# A nanobody on the proline-tRNA ligase C-terminal domain, one variant at a time

The target is a bacterial proline-tRNA ligase class II C-terminal domain-containing protein, possibly one domain of a longer chain. Enzymes of this family attach proline to its tRNA. The binder is a nanobody, numbered sequentially along the chain shown rather than by an antibody scheme.

Target sequence: MPERLDAFQAQLLEDAIARREQNSYRGVETIGELAEILDGSGGYVYTGWSGDPAVEERIKEETKGTLRCIPGEEFRSAEAPTKCIGGEGDATMEVVWARAY

Starting nanobody: QVQLVESGGGLVQAGGSLRLSCGASGTVDSINLYGWYRQASGKQRELVASIARSGKTEYADSVKGRFTISRDNAKNTVYLQMNSLKPEDTAVYYCKAFTPTLGTVTFYWGQGTQVTVSS

A model of the two together, with the target as the first chain:
Amino acid sequence: MPERLDAFQAQLLEDAIARREQNSYRGVETIGELAEILDGSGGYVYTGWSGDPAVEERIKEETKGTLRCIPGEEFRSAEAPTKCIGGEGDATMEVVWARAY
Amino acid sequence: QVQLVESGGGLVQAGGSLRLSCGASGTVDSINLYGWYRQASGKQRELVASIARSGKTEYADSVKGRFTISRDNAKNTVYLQMNSLKPEDTAVYYCKAFTPTLGTVTFYWGQGTQVTVSS
């Protein structure tokens, strides 16, 4: 009934979160670091972002990474990033980058 | 484990040159990216230049055309050639190594070397 279905769905969600976190990288501050991760294992890279679309364009051009989401509170880094990726200005948010393919 | 030791800092007149060295020891084959960072008194640490194993480089706009990062893999040493130095280049310069593994990033930092550019 609903309780058993909810428990099964909670387990599926927990497993998906664990798989995502195994391939999540935090504390990344430079475009070169982001590039090395995406060129290597790939995955989900958490950085600060000022909201400046010029930074987003530069990242796509230089790393092929695209902005995927603003993580919900339970997925945010324990230590909030204070600087925008690439060093130009303060972060106003934490975001996740990954390659589409 | 990686250890990084910087050298080559000092006092120099504006317009002069310095060459910084960063010697790496330990599990150096794991290092994907070396970087030079600097921190001026009262300011946040900033990237100056980085160099990947592939040879790909990145430079801060404020140093482009004046600074050159390079690496000597046989000596496990990374260099920063700093030309046309300005007083605003005065800072403690740090070497950083970046070693990503699956789901984990590891950074190693040197202790820093002081560069002072007099006007």

Every structure and every effect on binding described here is a plausible estimate from a structure prediction model; nothing was measured.

## The site on the target

The modelled site combined a helical stretch (target Q22, N23 and I31 to I37) with the loop between its parts (target S24 to T30). It was rich in acid, with E33 and E36 near the middle, but also offered greasy surface at I37 and an aromatic ring at Y25.

In the starting design, binder L33 (CDR1) lay against target G32, E33 and E36. From CDR3, K96 formed a salt bridge with target E33, F98 covered E33, E36 and I37, and V105 and F107 sat against Y25 and G27/E33 respectively. This design was the first incumbent.

## CDR3 and CDR1 over the helix

The K96S + L102I variant was predicted to bind the target about as tightly as the incumbent, which stayed in place. Binder K96 lost its salt bridge with target E33, and S96 made no lasting contact. At 102, isoleucine kept the light touches of leucine on Q22, Y25 and S41. The backbone hydrogen bond from binder T101 to target Y25 also disappeared. The model seemed not to depend on that salt bridge, perhaps because nearby greasy contacts remained.

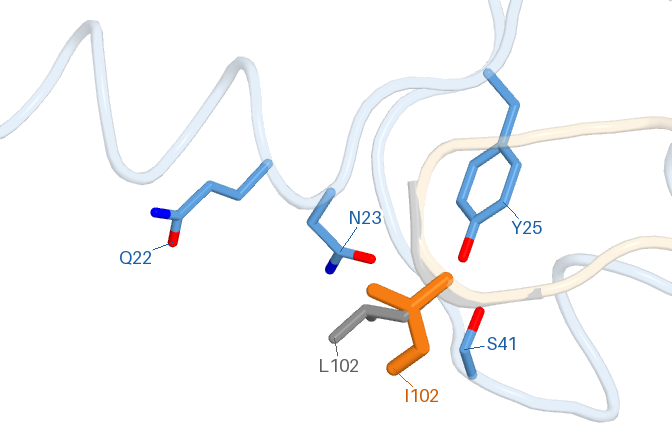
L102I in CDR3, with the old side chain gray, the new one orange and target residues Q22, N23, Y25 and S41 blue. Each close-up shows one of several predicted models, with close polar atoms joined by dashes; some don't hold up in repeat predictions, and the text doesn't count them.

L33H + K96N and predicted binding to the target: direction downward, and by a large margin. The incumbent was kept. Leucine 33 had rested on target G32, E33 and E36, and K96 had paired with E33. The model placed neither replacement reliably, so their new contacts can't be read. Histidine is more polar than leucine, which may have suited this packed spot poorly, but the pair was not separated.

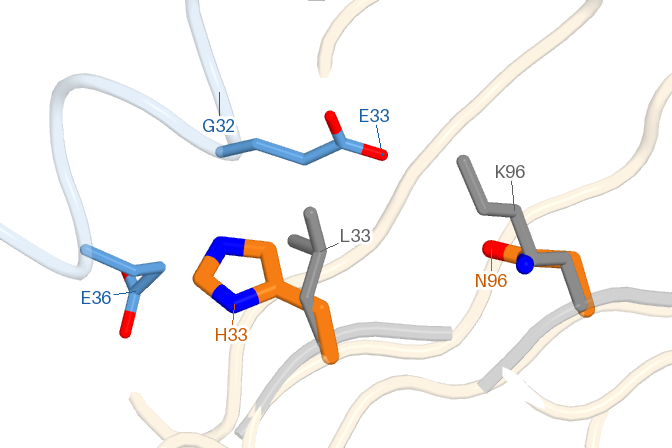
L33H and K96N laid onto the earlier design's pose, near target G32, E33 and E36.

Next, F98L + L102S was examined. Predicted binding to the target was greatly diminished by it, and the incumbent stood. Binder F98 had covered target E33, E36 and I37, while L102 had only grazed Q22, N23, Y25 and S41. Neither new side chain had a trustworthy position. Leucine lacks the broad aromatic face of phenylalanine, a likely but unproven reason for the drop.

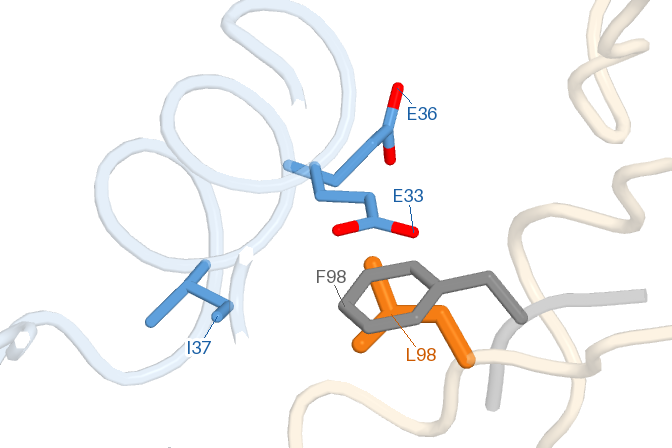
F98L in CDR3, near target E33, E36 and I37.

L33P + G103T on the binder: predicted binding well down vs. the incumbent, which was retained. This put proline where L33 had packed, and threonine where G103 had made backbone hydrogen bonds to target Q22 and Y25. The pose was too uncertain to show what replaced them. Threonine adds bulk where glycine has no side chain, so crowding is possible, though P33 could equally be to blame.

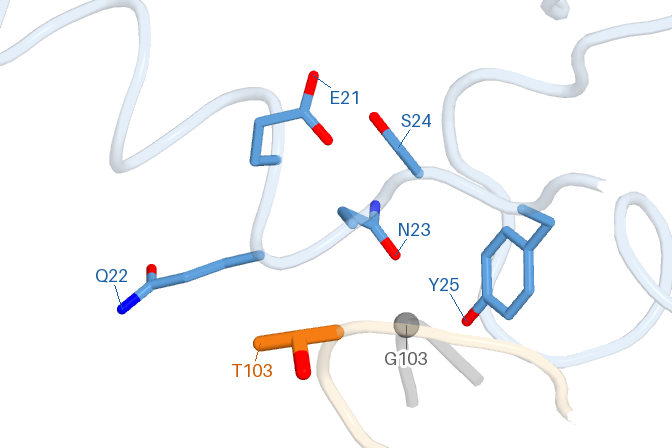
G103T in CDR3, near target E21, Q22, N23, S24 and Y25.

If the binder took on L33Y + T101F, its engagement with the target was expected to be severely impaired. The incumbent went on unchanged. L33 had its usual place against target G32, E33 and E36, and T101 gave a backbone hydrogen bond to Y25. No dependable contacts could be assigned to Y33 or F101. Both are larger than the residues they replaced, so poor fit is a reasonable guess.

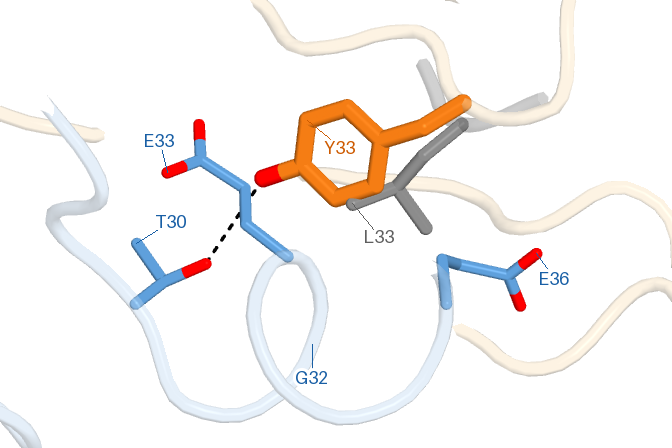
L33Y in CDR1, near target T30, G32, E33 and E36.

## The CDR3 loop, from 96 to 105

Against the target, L102I + T104S made for an essentially unchanged binder by prediction, and the incumbent stayed. I102 still brushed target Q22 and Y25, and S104 touched S24 and Y25 as lightly as T104 had touched Y25. The T101 backbone hydrogen bond to Y25 was again absent. Both swaps were between similar side chains, which fits the flat result.

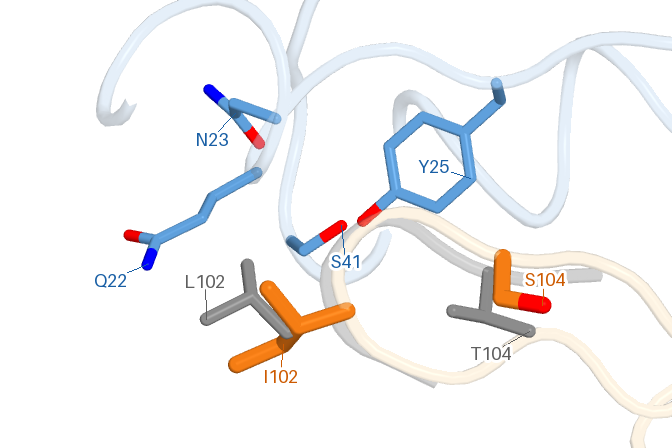
L102I and T104S in CDR3, near target Q22, N23, Y25 and S41.

The F98W + T101A variant was predicted to bind the target far less tightly than the incumbent, so it was not adopted. F98 had packed against target E33, E36 and I37; where W98 would go was unclear, as was the fate of the T101 backbone bond. Tryptophan is bulkier than phenylalanine and may have overfilled the space, though A101 came along with it.

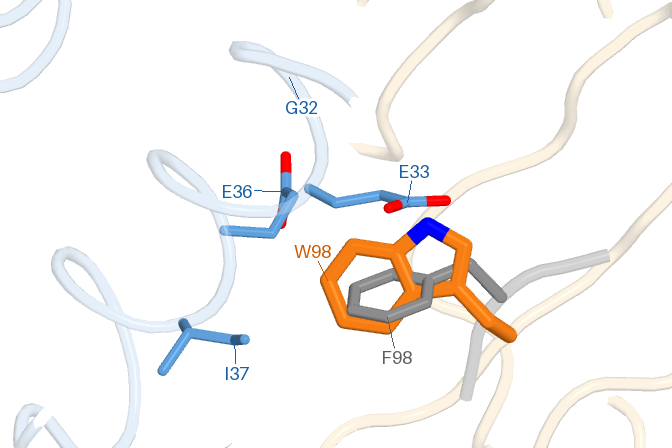
F98W in CDR3, near target G32, E33, E36 and I37.

K96R + L102I and predicted binding to the target: direction sharply downward, with the incumbent kept. Arginine keeps the positive charge that K96 had offered to target E33, yet the model found no reliable arrangement for it. Since L102I had been harmless in two other pairs, suspicion falls on K96R, perhaps because arginine is larger.

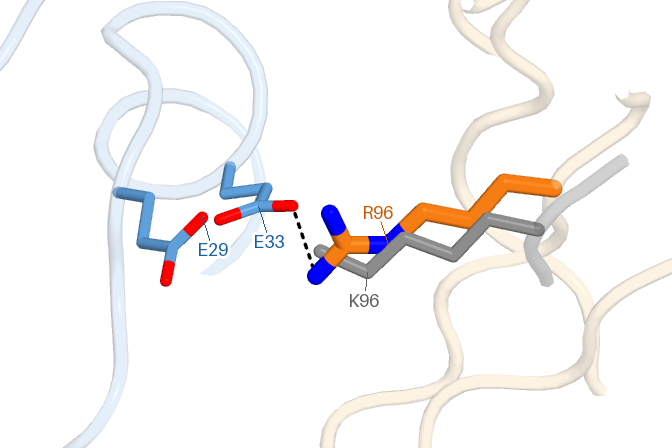
K96R in CDR3, near target E29 and E33.

L102R + V105Y came next. Predicted binding to the target was greatly diminished by it, leaving the incumbent as it was. L102 had made only glancing contacts, while V105 had packed on target Y25. Neither R102 nor Y105 was placed with confidence. Both side chains are much larger than the originals, so this version of the loop may not have accommodated them together.

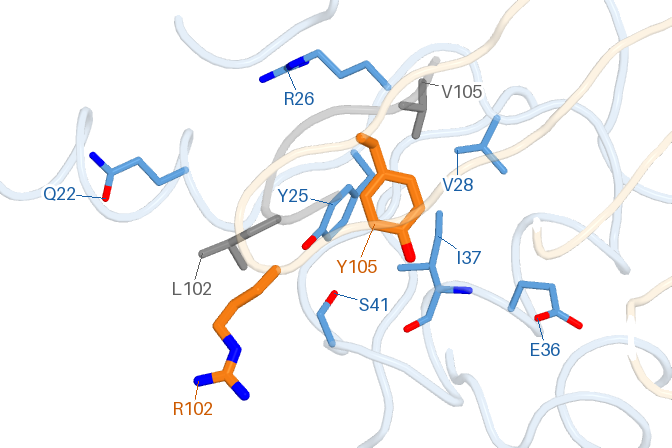
V105Y and L102R in CDR3, near target Q22, Y25, R26, V28, E36, I37 and S41.

## CDR2 and the acidic helix end

K56R + T104S on the binder: predicted binding up vs. the incumbent. This variant became the new incumbent, carrying both mutations forward. K56 had merely grazed target E62, whereas R56 formed salt bridges with E36 and D39. Binder A52 also came to rest on E36, while the T101 backbone bond to Y25 was lost. T104S had changed little in its earlier pairing, so the new charge pairing is the likelier source of the gain.

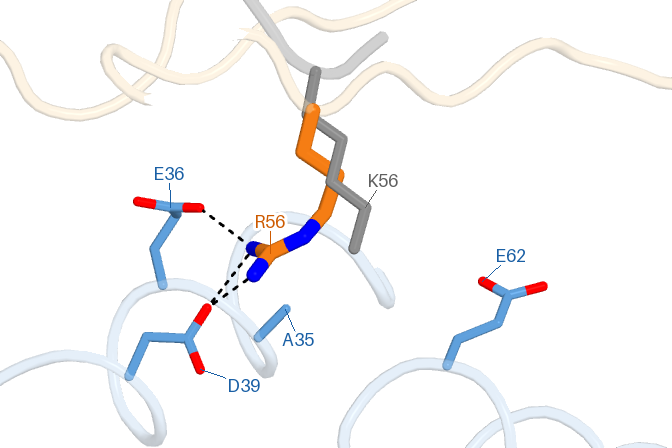
K56R in CDR2, near target A35, E36, D39 and E62.

## The far end of CDR3 and the 25 to 28 loop

If the binder took on V105Y + F107N, its engagement with the target was expected to be enhanced. It became the incumbent, with both mutations kept. V105 had packed on target Y25; the side chain of Y105 instead hydrogen-bonded to the backbone of R26 and G27 and lay against R26 and V28. F107 had packed on G27 and E33, while N107 only skimmed E33. The T101 backbone bond to Y25 returned, and A52 left E36. Tyrosine's mix of ring and hydroxyl may explain the gain, but the share owed to N107 is unknown.

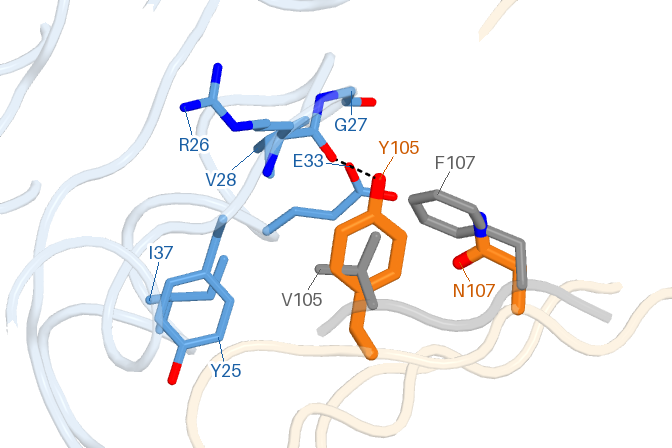
V105Y and F107N in CDR3, near target Y25, R26, G27, V28, E33 and I37.

Against the target, T99I + L102R made for a better binder by prediction, and it took over as incumbent with both mutations. Position 99 had no lasting target contact before or after. At 102, leucine's faint touches gave way to an arginine that hydrogen-bonded to target N23 and packed on S41, while Y105 drew away from V28. The long, polar arginine probably helped, though any indirect effect of I99 was not isolated.

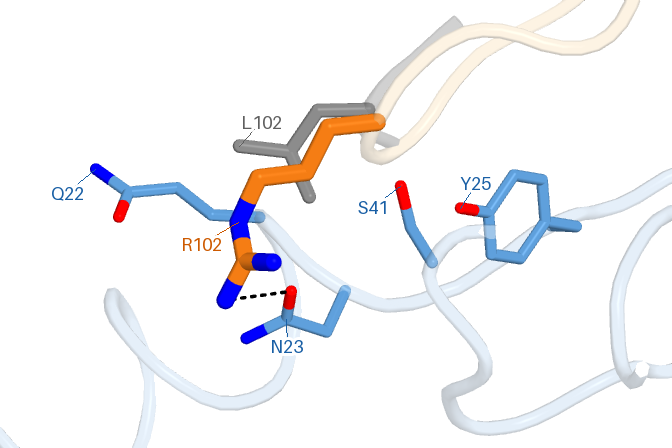
L102R in CDR3, near target Q22, N23, Y25 and S41.

## The outer parts of CDR1 and CDR2

The V28T + S54Y variant was predicted to bind the target about as tightly as the incumbent, which remained. Neither binder position met the target before or after the change, in keeping with the flat result. Y105 regained its packing on the target's own V28, without a predicted benefit overall.

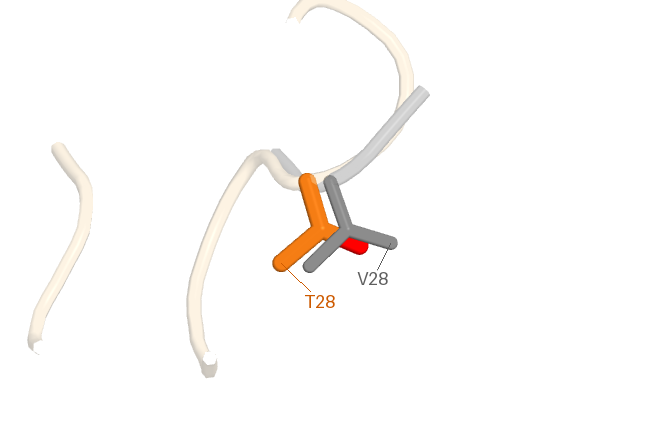
V28T in CDR1, with no target residue close enough to be drawn.

Y34M + S54Y and predicted binding to the target: direction none, so the incumbent stayed. Binder positions 34 and 54 both lacked steady target contacts, with the old side chains and the new. Changes so removed from the interface had little to act on.

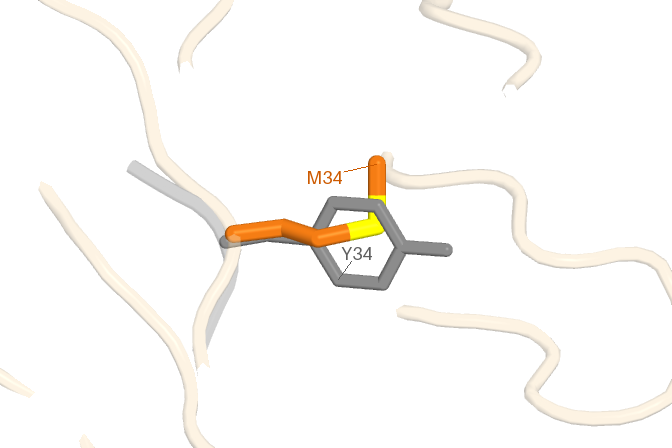
Y34M in CDR1, with no target residue close enough to be drawn.

## Position 105 and its neighbors

S104V + Y105W was then examined. Predicted binding to the target was greatly diminished by it, and the incumbent held. W105 packed on target Y25, E36 and I37 and hydrogen-bonded to S41, but the Y105 bonds to the backbone of R26 and G27 were gone. So were N32's packing on E36, the T101 backbone bond to Y25 and R102's bond to N23. V104 lost the slight touch of S104 on Y25. The bulk of tryptophan may have displaced these neighbors.

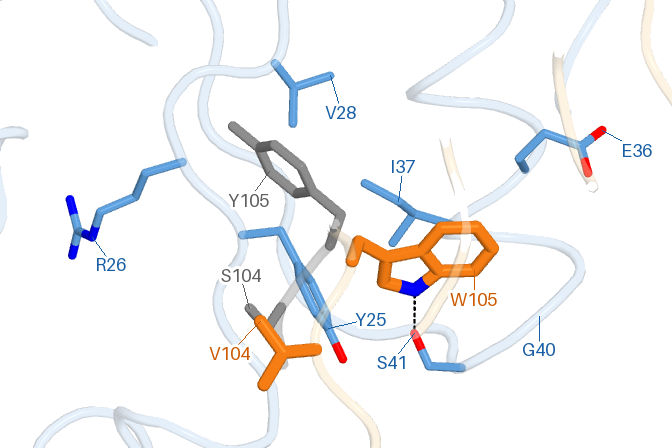
Y105W and S104V in CDR3, near target Y25, R26, V28, E36, I37, G40 and S41.

L33Q + Y105W on the binder: predicted binding far down vs. the incumbent, which was kept. L33 had packed on target G32, E33 and E36, and Y105 had held the backbone of R26 and G27. The model was unsure where Q33 and W105 belonged. Glutamine is polar where leucine was greasy, a plausible cost, but W105 was present too.

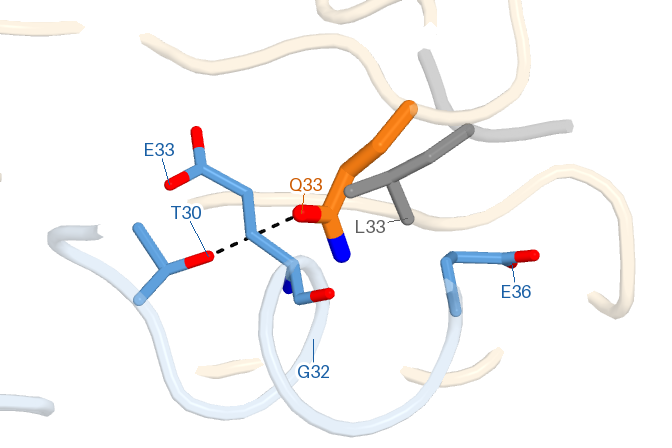
L33Q in CDR1, near target T30, G32, E33 and E36.

## The whole complex

The overall best was the T99I + L102R variant, which also carried K56R, T104S, V105Y and F107N. It was predicted to bind far more tightly than the starting design, with a confidently modelled interface.

Final nanobody: QVQLVESGGGLVQAGGSLRLSCGASGTVDSINLYGWYRQASGKQRELVASIARSGRTEYADSVKGRFTISRDNAKNTVYLQMNSLKPEDTAVYYCKAFIPTRGSYTNYWGQGTQVTVSS

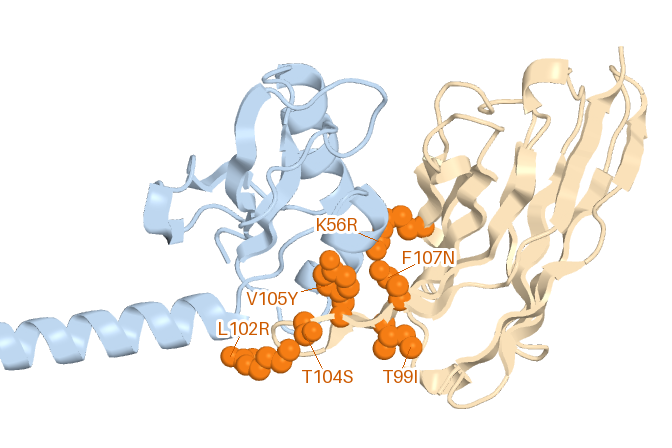
The whole final complex, target pale blue and binder pale orange, with the side chains that differ from the start as orange spheres.

## What this target wants from a binder

The predictions favor a greasy center with polar contacts around it. At binder position 33, leucine against target G32, E33 and E36 is the safest choice: histidine, proline, tyrosine and glutamine all came with large predicted losses, though always alongside a second mutation. At 98, phenylalanine over E33, E36 and I37 is favored; leucine and tryptophan both appeared in much weaker variants, again in pairs.

At 105, tyrosine suits the backbone of target R26 and G27, but its gain came together with N107, and an earlier pairing with R102 failed in a different background. Tryptophan there is best avoided. At 102, arginine can reach N23 and S41 once the rest of the loop suits it; isoleucine in place of the original leucine was neutral.

Positive charge is worth trying near target E36 and D39, as with R56, although that salt bridge is not among the final design's main contacts. K96 pairs with E33, yet serine was tolerated there and arginine probably was not, so charge alone is a poor guide. Keeping G103 and T101 is the cautious choice, since their replacements were tested only beside other suspect changes. Binder positions 28, 34 and 54 appear to offer little leverage.